User: The target is a PaaI family thioesterase from Sphingomonadaceae.

Target sequence: MLTSLIDQACGVAVMSRLGRRLAISTLNLKVDHVRSPEARCSATAWAHCYDATEHRAFVRTEVWDTDPSHLIATAQGVFSINRAVGS

Starting nanobody, numbered sequentially along the chain: QVQLVETGGGLVQAGGSLRLSCAASGRSIRNYDIAWFRQAPGTEREFVALILSNGLTIYADSVKGRFVISRDNDKNMAYLQMNSLKSEDTAIYYCGAGRDLLYRRIFGEDEYDYWGQGTQVTVSS

Predicted complex (target, then binder):
């Protein structure tokens, strides 16, 4: 669940950075578990695409439960960009 | 069939707040994932926030820390609390509903089964 949430947040960040719909694939995703989530808390994922080349996007993600200062996970991911599909 | 109606849009000064509501009818949203998208003139519809049926949330980078998505399944409602509004937030806001979106492309508007008609948000300086 958490890895899927992070992967989706990364996809949103990449699409926002690129400004158009392109095919992307996860090349790797490194998740650091920081804290156990509190019971009965939902989780929020936010991702930022901090760099992109012609074929790669680089994304950092934060996950928190109810308070952005109370991180439960962070992640770093690399995504491939297939520019031929989006045209 | 689910019908979605957005309300709460309007004119607001920069730095102000608005709360958008997404009222669902026809069926309970309990098993639906609910998202807000927005569209400014001359642009494509842009993902803003998503709340899954289990309560997990995802936000676009541009709204992190300013917007809060929530849901009330008993009232068949979803909400978008928008704080610290900027002129860049001016757009028509749409709520959308789909199922099992965690395993689909949440930023792809064609993955959603139902859409509202939209509500205008205008942020003045």
């Amino acid at each position: 669940m958490l890895t899927s949430l992070i992967d989706q947040a990364c996809g949103v960040a990449v699409m926002s950075r690129l400004g158009r719909r392109l095919a992307i694939s996860t090349l790797n995703l490194k998740v650091d578990h920081v804290r156990s989530p509190e019971a009965r808390c939902s989780a929020t994922a936010w991702a930022h695409c901090y760099d992109a080349t012609e074929h790669r996007a680089f994304v950092r993600t934060e996950v928190w439960d109810t308070d952005p200062s109370h991180l439960i996970a962070t992640a770093q991911g690399v995504f491939s960009i297939n520019r031929a599909v989006g045209s | 069939q689910v019908q979605l109606v957005e309300t709460g849009g309007g004119l607001v000064q920069a730095g102000g707040s608005l709360r958008l509501s997404c009222a669902a009818s026809g069926r309970s949203i309990r098993n639906y994932d609910i998202a807000w998208f927005r569209q400014a003139p001359g642009t494509e519809r842009e993902f803003v926030a998503l709340i899954l049926s289990n309560g997990l949330t995802i936000y676009a980078d541009s709204v992190k820390g300013r917007f809060v998505i929530s849901r009330d399944n008993d009232k068949n409602m979803a909400y978008l609390q928008m704080n610290s509004l900027k002129s860049e937030d001016t757009a028509i806001y749409y709520c959308g509903a789909g199922r099992d979106l965690l395993y689909r492309r949440i930023f792809g508007e064609d993955e959603y089964d139902y859409w509202g008609q939209g509500t205008q948000v205008t942020v003045s300086s």

Advisor: All structures and binding effects here come from computation, not measurement.

User: Binder Ile58, in CDR2, packs against the target's helical Leu5 and Ala9. Is threonine in its place likely to strengthen binding?

Advisor: No, it probably weakens it, and no reliable binding pose emerges. A smaller, polar side chain presumably suits this nonpolar patch poorly. The starting design remains the template, the best so far.

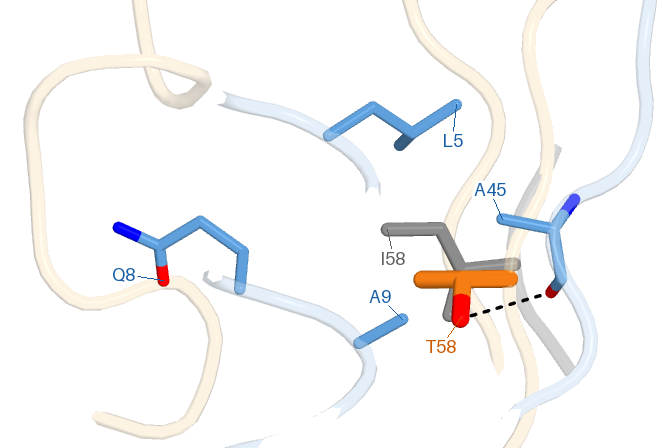
Threonine in place of Ile58 near target Leu5 and Ala9, with the old side chain gray, the new orange and target residues blue. Throughout, dashed lines are the polar contacts of just the one model drawn; the text counts only contacts that most of the models share.

User: Say we engineer in glycine in place of Thr57, which hydrogen-bonds to target Ala43, Thr44 and Ala45, and leucine in place of Phe107, which contacts target Gly11, Val12 and Met15. Gain, loss or no real change?

Advisor: No real change is predicted, so the template stays. Gly57 loses the Thr44 bond but keeps the backbone pairing with Ala43 and Ala45, while Leu107 still reaches Val12 and Met15. Those surviving contacts may be enough.

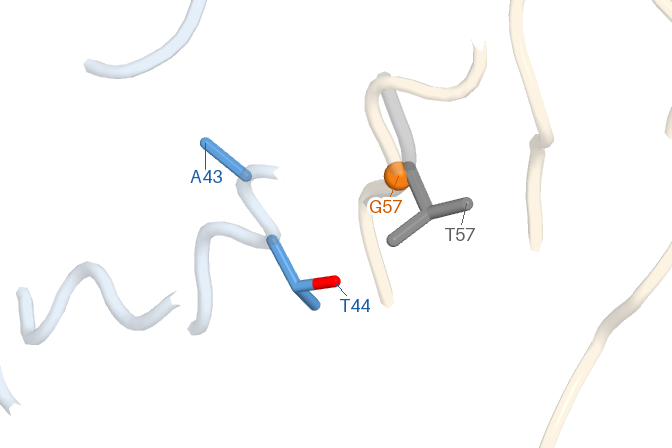
Glycine in place of Thr57, beside target Ala43 and Thr44.

User: Tyr59 rests on target Thr44, and Gly108 grazes target Arg21. Are asparagine at 59 and aspartate at 108 an upgrade?

Advisor: Yes, a large predicted upgrade, and the new template. Asn59 forms a backbone hydrogen bond with target Ala45, and Asp108 a salt bridge with Arg21. Fuller strand pairing and complementary charge could both help, but their shares can't be separated.

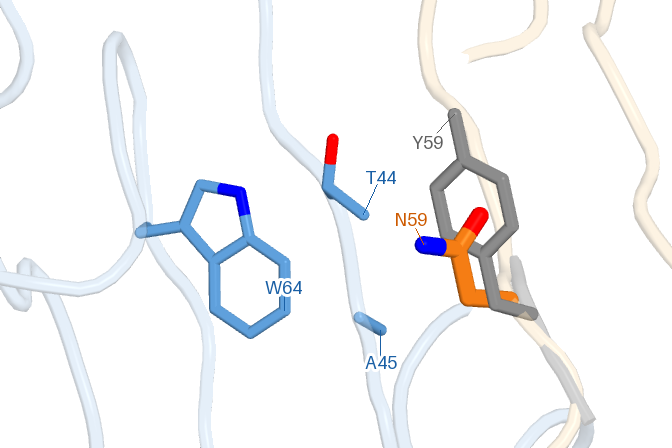
Asparagine in place of Tyr59, near target Thr44, Ala45 and Trp64.

User: Ile106, in CDR3, sits against target Gln8 and Val12. Is tyrosine there likely to strengthen binding?

Advisor: No, it probably weakens it greatly, leaving no dependable pose. The ring may be too bulky against this helix. The template stands.

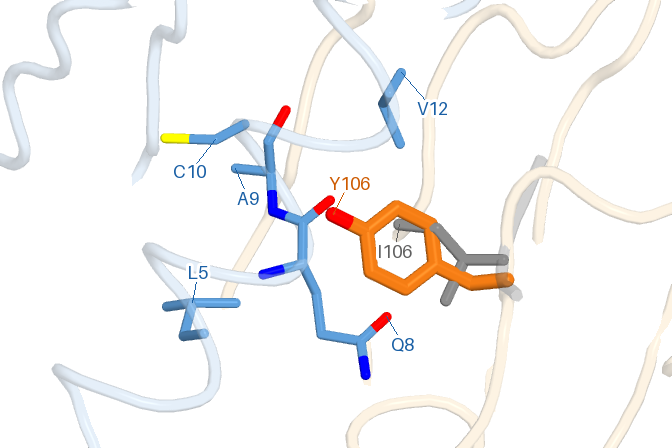
Tyrosine in place of Ile106, near target Gln8 and Val12.

User: Say we put histidine in place of Tyr103, which only brushes target Ser4 and Gln8. Gain, loss or neither?

Advisor: A predicted gain, and this variant becomes the template. His103 merely brushes Gln8, so the contacts don't explain the improvement.

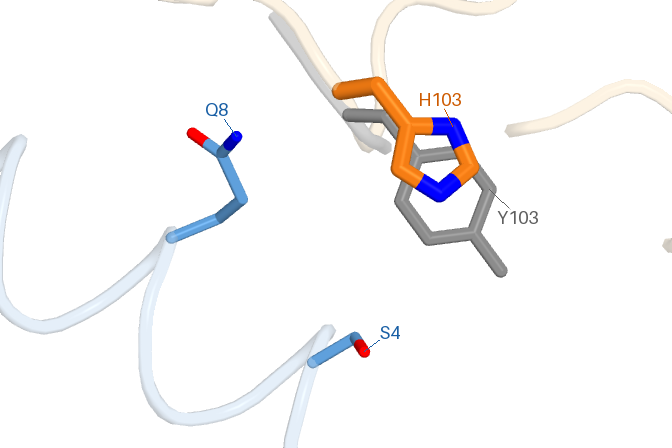
Histidine in place of Tyr103, near target Ser4 and Gln8.

User: Leu101 makes only glancing contact with target Gln8. Is isoleucine there an upgrade?

Advisor: No, a steep predicted downgrade, so it is dropped. Ile101 has no stable target contact, and binder Asp61 loses its backbone bond to target Trp46, although new contacts form with target Arg21. Branching nearer the backbone may reshape CDR3.

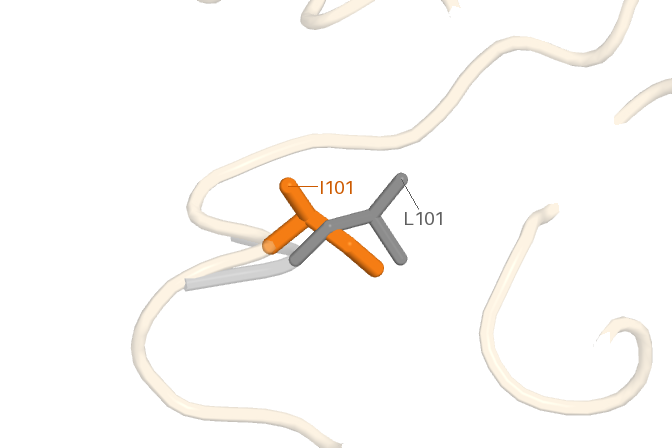
Isoleucine in place of Leu101, with no target residue close enough to draw.

User: Leu102 packs against target Ser4, Leu5 and Gln8, and both it and Arg104 make backbone hydrogen bonds to Gln8. Are tyrosine at 102 and proline at 104 likely to strengthen binding?

Advisor: No, they probably weaken it severely, with no trustworthy pose. Tyrosine could crowd the helix, and proline restricts the backbone and removes its amide hydrogen. Either could be responsible, and neither is kept.

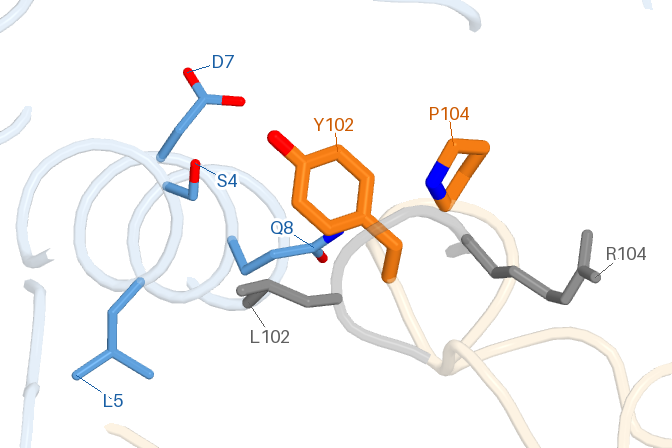
Tyrosine in place of Leu102 and proline in place of Arg104, overlaid on the template's pose near target Leu5 and Gln8.

User: Say we use phenylalanine in place of Ile58, which now touches target Leu5, Gln8 and Ala9, and threonine in place of Ile106, on target Gln8 and Val12. Gain, loss or neither?

Advisor: A large predicted loss, again without a reliable pose, so the template holds. Both isoleucines face the same helix, where extra bulk at 58 or less nonpolar surface at 106 might spoil the fit.

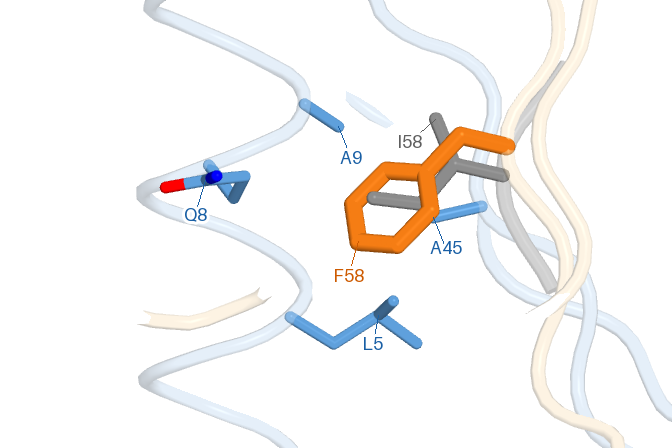
Phenylalanine in place of Ile58, near target Leu5, Gln8 and Ala9.

User: Leu56 contacts target Leu5 and Ala43, with a backbone bond to Ser42. Is tryptophan there an upgrade, together with threonine in place of Ile106, on target Gln8 and Val12?

Advisor: No, a predicted downgrade, and it isn't kept. Trp56 reaches additional target residues, including Met1 and Leu2, and hydrogen-bonds to the Cys41 backbone. Thr106 bonds to Gln8 but leaves Val12. Binder Gly55 and Asp61 lose backbone bonds to target Ser42 and Trp46, so the new contacts may come at the expense of alignment.

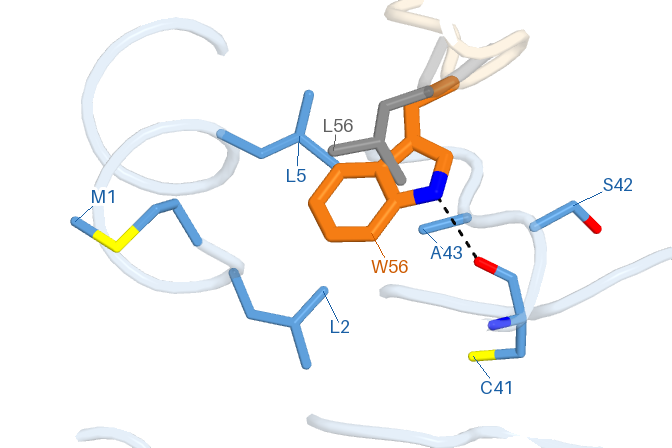
Tryptophan in place of Leu56, near target Met1, Leu2, Leu5 and Cys41.

User: Gly55 makes a backbone bond to target Ser42, and Thr57 bonds to target Ala43, Thr44 and Ala45. Are alanine at 55 and isoleucine at 57 likely to strengthen binding?

Advisor: No, they are probably neutral, and the template stays. The backbone bonds persist, while Ile57 packs against Thr44 instead of hydrogen-bonding to it. As with glycine at 57, the backbone seems to matter most.

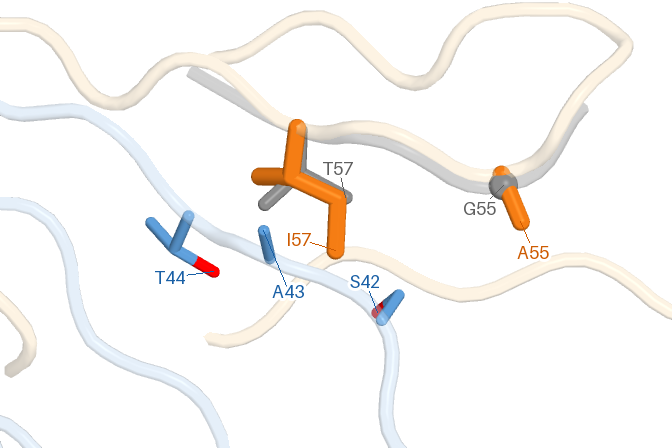
Alanine in place of Gly55 and isoleucine in place of Thr57, beside target Ser42, Ala43 and Thr44.

User: Say we introduce asparagine in place of Ile58, on target Leu5, Gln8 and Ala9, and histidine in place of Ile106, on target Gln8 and Val12. Gain, loss or neither?

Advisor: A heavy predicted loss, with no convincing pose, so both are discarded. Polar groups on this largely nonpolar helix face would probably shed water without finding good partners.

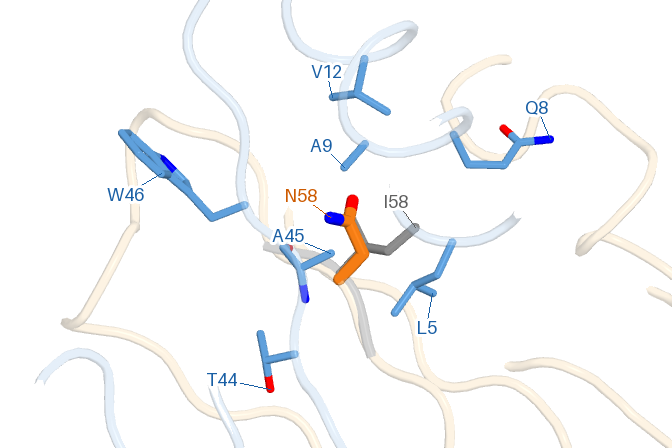
Asparagine in place of Ile58, overlaid on the template's pose near target Leu5, Gln8 and Ala9.

User: Leu56 touches target Leu5, Ser42 and Ala43. Asn59 packs against target Thr44 and Trp46 and pairs with the Ala45 backbone. Are valine at 56 and threonine at 59 an upgrade?

Advisor: No, a large predicted downgrade, leaving the template unchanged. Val56 loses the Ser42 bond, and Thr59 retains only the Ala45 pairing. Asp61 also loses its backbone bond to target Trp46, suggesting a looser grip along the strand.

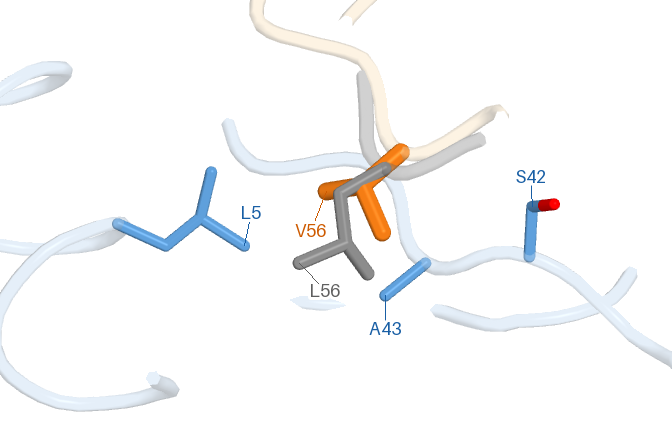
Valine in place of Leu56, near target Leu5, Ser42 and Ala43.

User: Is binding likely to strengthen with isoleucine in place of Thr57, bonded to target Ala43, Thr44 and Ala45, and leucine in place of Ile58, on target Leu5, Gln8 and Ala9?

Advisor: No, it probably weakens sharply, so the template stays. Ile57 keeps the backbone pairing and Leu58 touches the same residues, but binder Leu56 slips off target Leu5. Since Ile57 appeared in a neutral variant, the altered shape at 58 is the likelier cause.

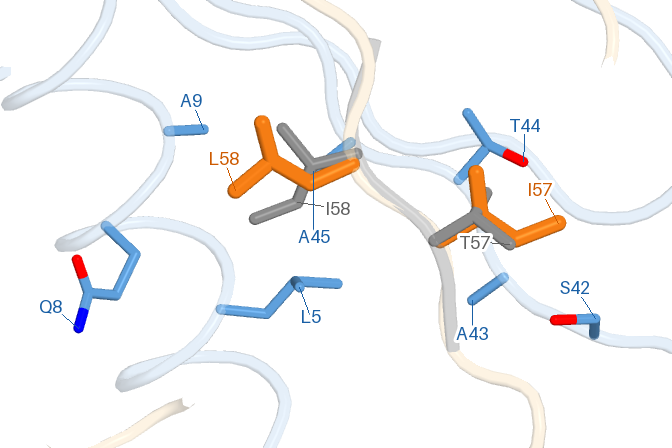
Isoleucine in place of Thr57 and leucine in place of Ile58, near target Leu5, Ala9 and Thr44.

User: Say we put arginine in place of Leu102, on target Ser4, Leu5 and Gln8, and asparagine in place of Asp108, salt-bridged to target Arg21. Gain, loss or neither?

Advisor: A large predicted loss, and neither carries forward. Arg102 keeps its backbone bond to Gln8 but gives up the packing, and uncharged Asn108 only skims Arg21. Either missing interaction could account for it.

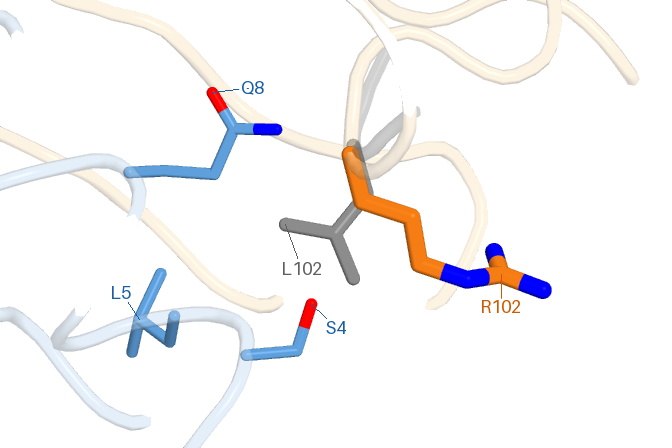
Arginine in place of Leu102, near target Ser4, Leu5 and Gln8.

User: Is it an upgrade to combine tryptophan in place of Leu56, on target Leu5, Ser42 and Ala43, with arginine in place of Glu109, which grazes target Arg21?

Advisor: No, a major predicted downgrade, so the template remains. Trp56 again spreads toward target Met1 and Leu2, and the same backbone bonds from Gly55 and Asp61 disappear. Arg109 finds no steady partner and may be repelled by Arg21.

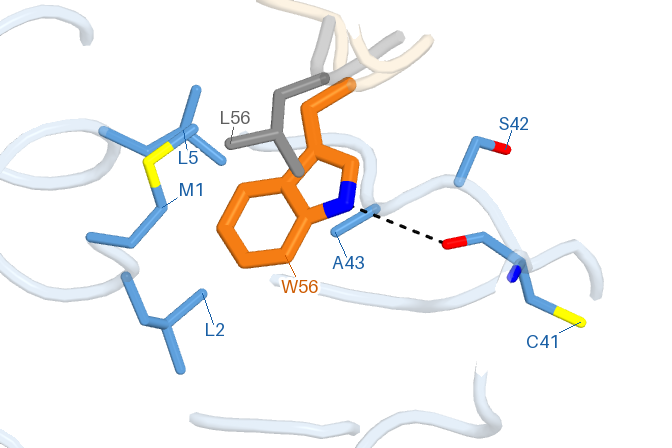
Tryptophan in place of Leu56, near target Met1, Leu2, Ser42 and Ala43.

User: Are phenylalanine in place of Leu56, on target Leu5, Ser42 and Ala43, and valine in place of Ile58, on target Leu5, Gln8 and Ala9, likely to strengthen binding?

Advisor: No, they probably weaken it greatly, and aren't kept. Phe56 reaches target Met1 but loses the Ser42 hydrogen bond, while the shorter Val58 loses Gln8. A ring at 56 apparently can't be traded for a carbon at 58.

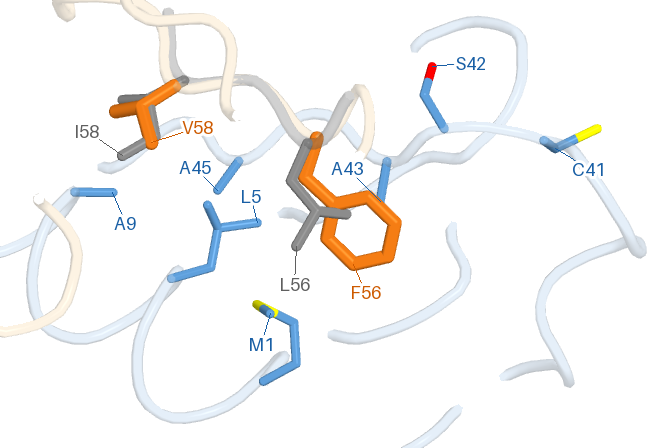
Phenylalanine in place of Leu56 and valine in place of Ile58, near target Met1, Leu5 and Ala9.

User: Say we engineer in arginine in place of Gly55, backbone-bonded to target Ser42, and glycine in place of Phe107, on target Gly11, Val12, Met15 and Arg21. Gain, loss or neither?

Advisor: A predicted gain, giving a new template. Arg55 keeps the Ser42 bond, and Gly107 only brushes the target. Asp108 loses its bridge to Arg21, but binder Arg105 bonds to the target Leu22 backbone and Glu109 bridges to target Arg20. Removing the ring may let CDR3 resettle, though neither substitution is tested alone.

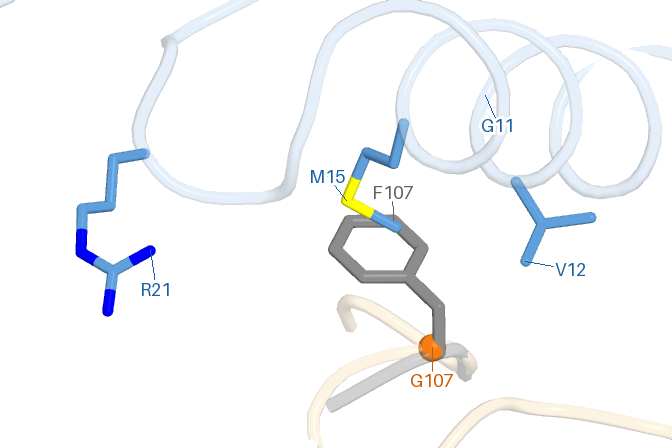
Glycine in place of Phe107, near target Gly11, Val12, Met15 and Arg21.

User: Which design is best overall, and what does this target want?

Advisor: That last variant, carrying Arg55, Asn59, His103, Gly107 and Asp108, is predicted to bind far better than the start, with a confidently modelled interface.

Its sequence: QVQLVETGGGLVQAGGSLRLSCAASGRSIRNYDIAWFRQAPGTEREFVALILSNRLTINADSVKGRFVISRDNDKNMAYLQMNSLKSEDTAIYYCGAGRDLLHRRIGDEDEYDYWGQGTQVTVSS

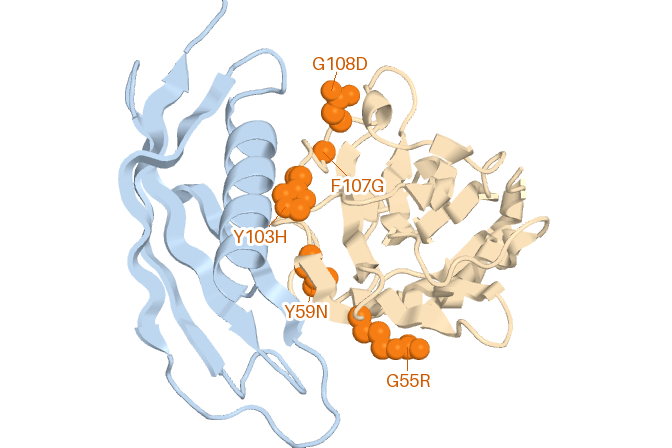
The final complex, with the target pale blue, the binder pale orange and side chains that differ from the start as orange spheres.

The predictions favor aliphatic side chains against the target helix around Leu5, Gln8 and Ala9: Leu56, Ile58, Leu102 and Ile106, with backbone bonds from 102 and 104 to Gln8. They also favor backbone pairing from binder 55–59 along target Ser42 to Ala45, with asparagine at 59 and some side-chain freedom at 55 and 57. Framework Asp61 and Lys64 extend that contact to target Trp46, His48 and Glu62, while Phe47 covers target Val12.

Near the target's arginines, the predictions favor acidic residues: Asp108 and Glu109 bridge to Arg20, and framework Glu44 to Arg21. Position 107 needs no ring. They disfavor bulky or polar replacements for the four aliphatic residues, and variants with even conservative substitutions at 58 or 101 fare poorly.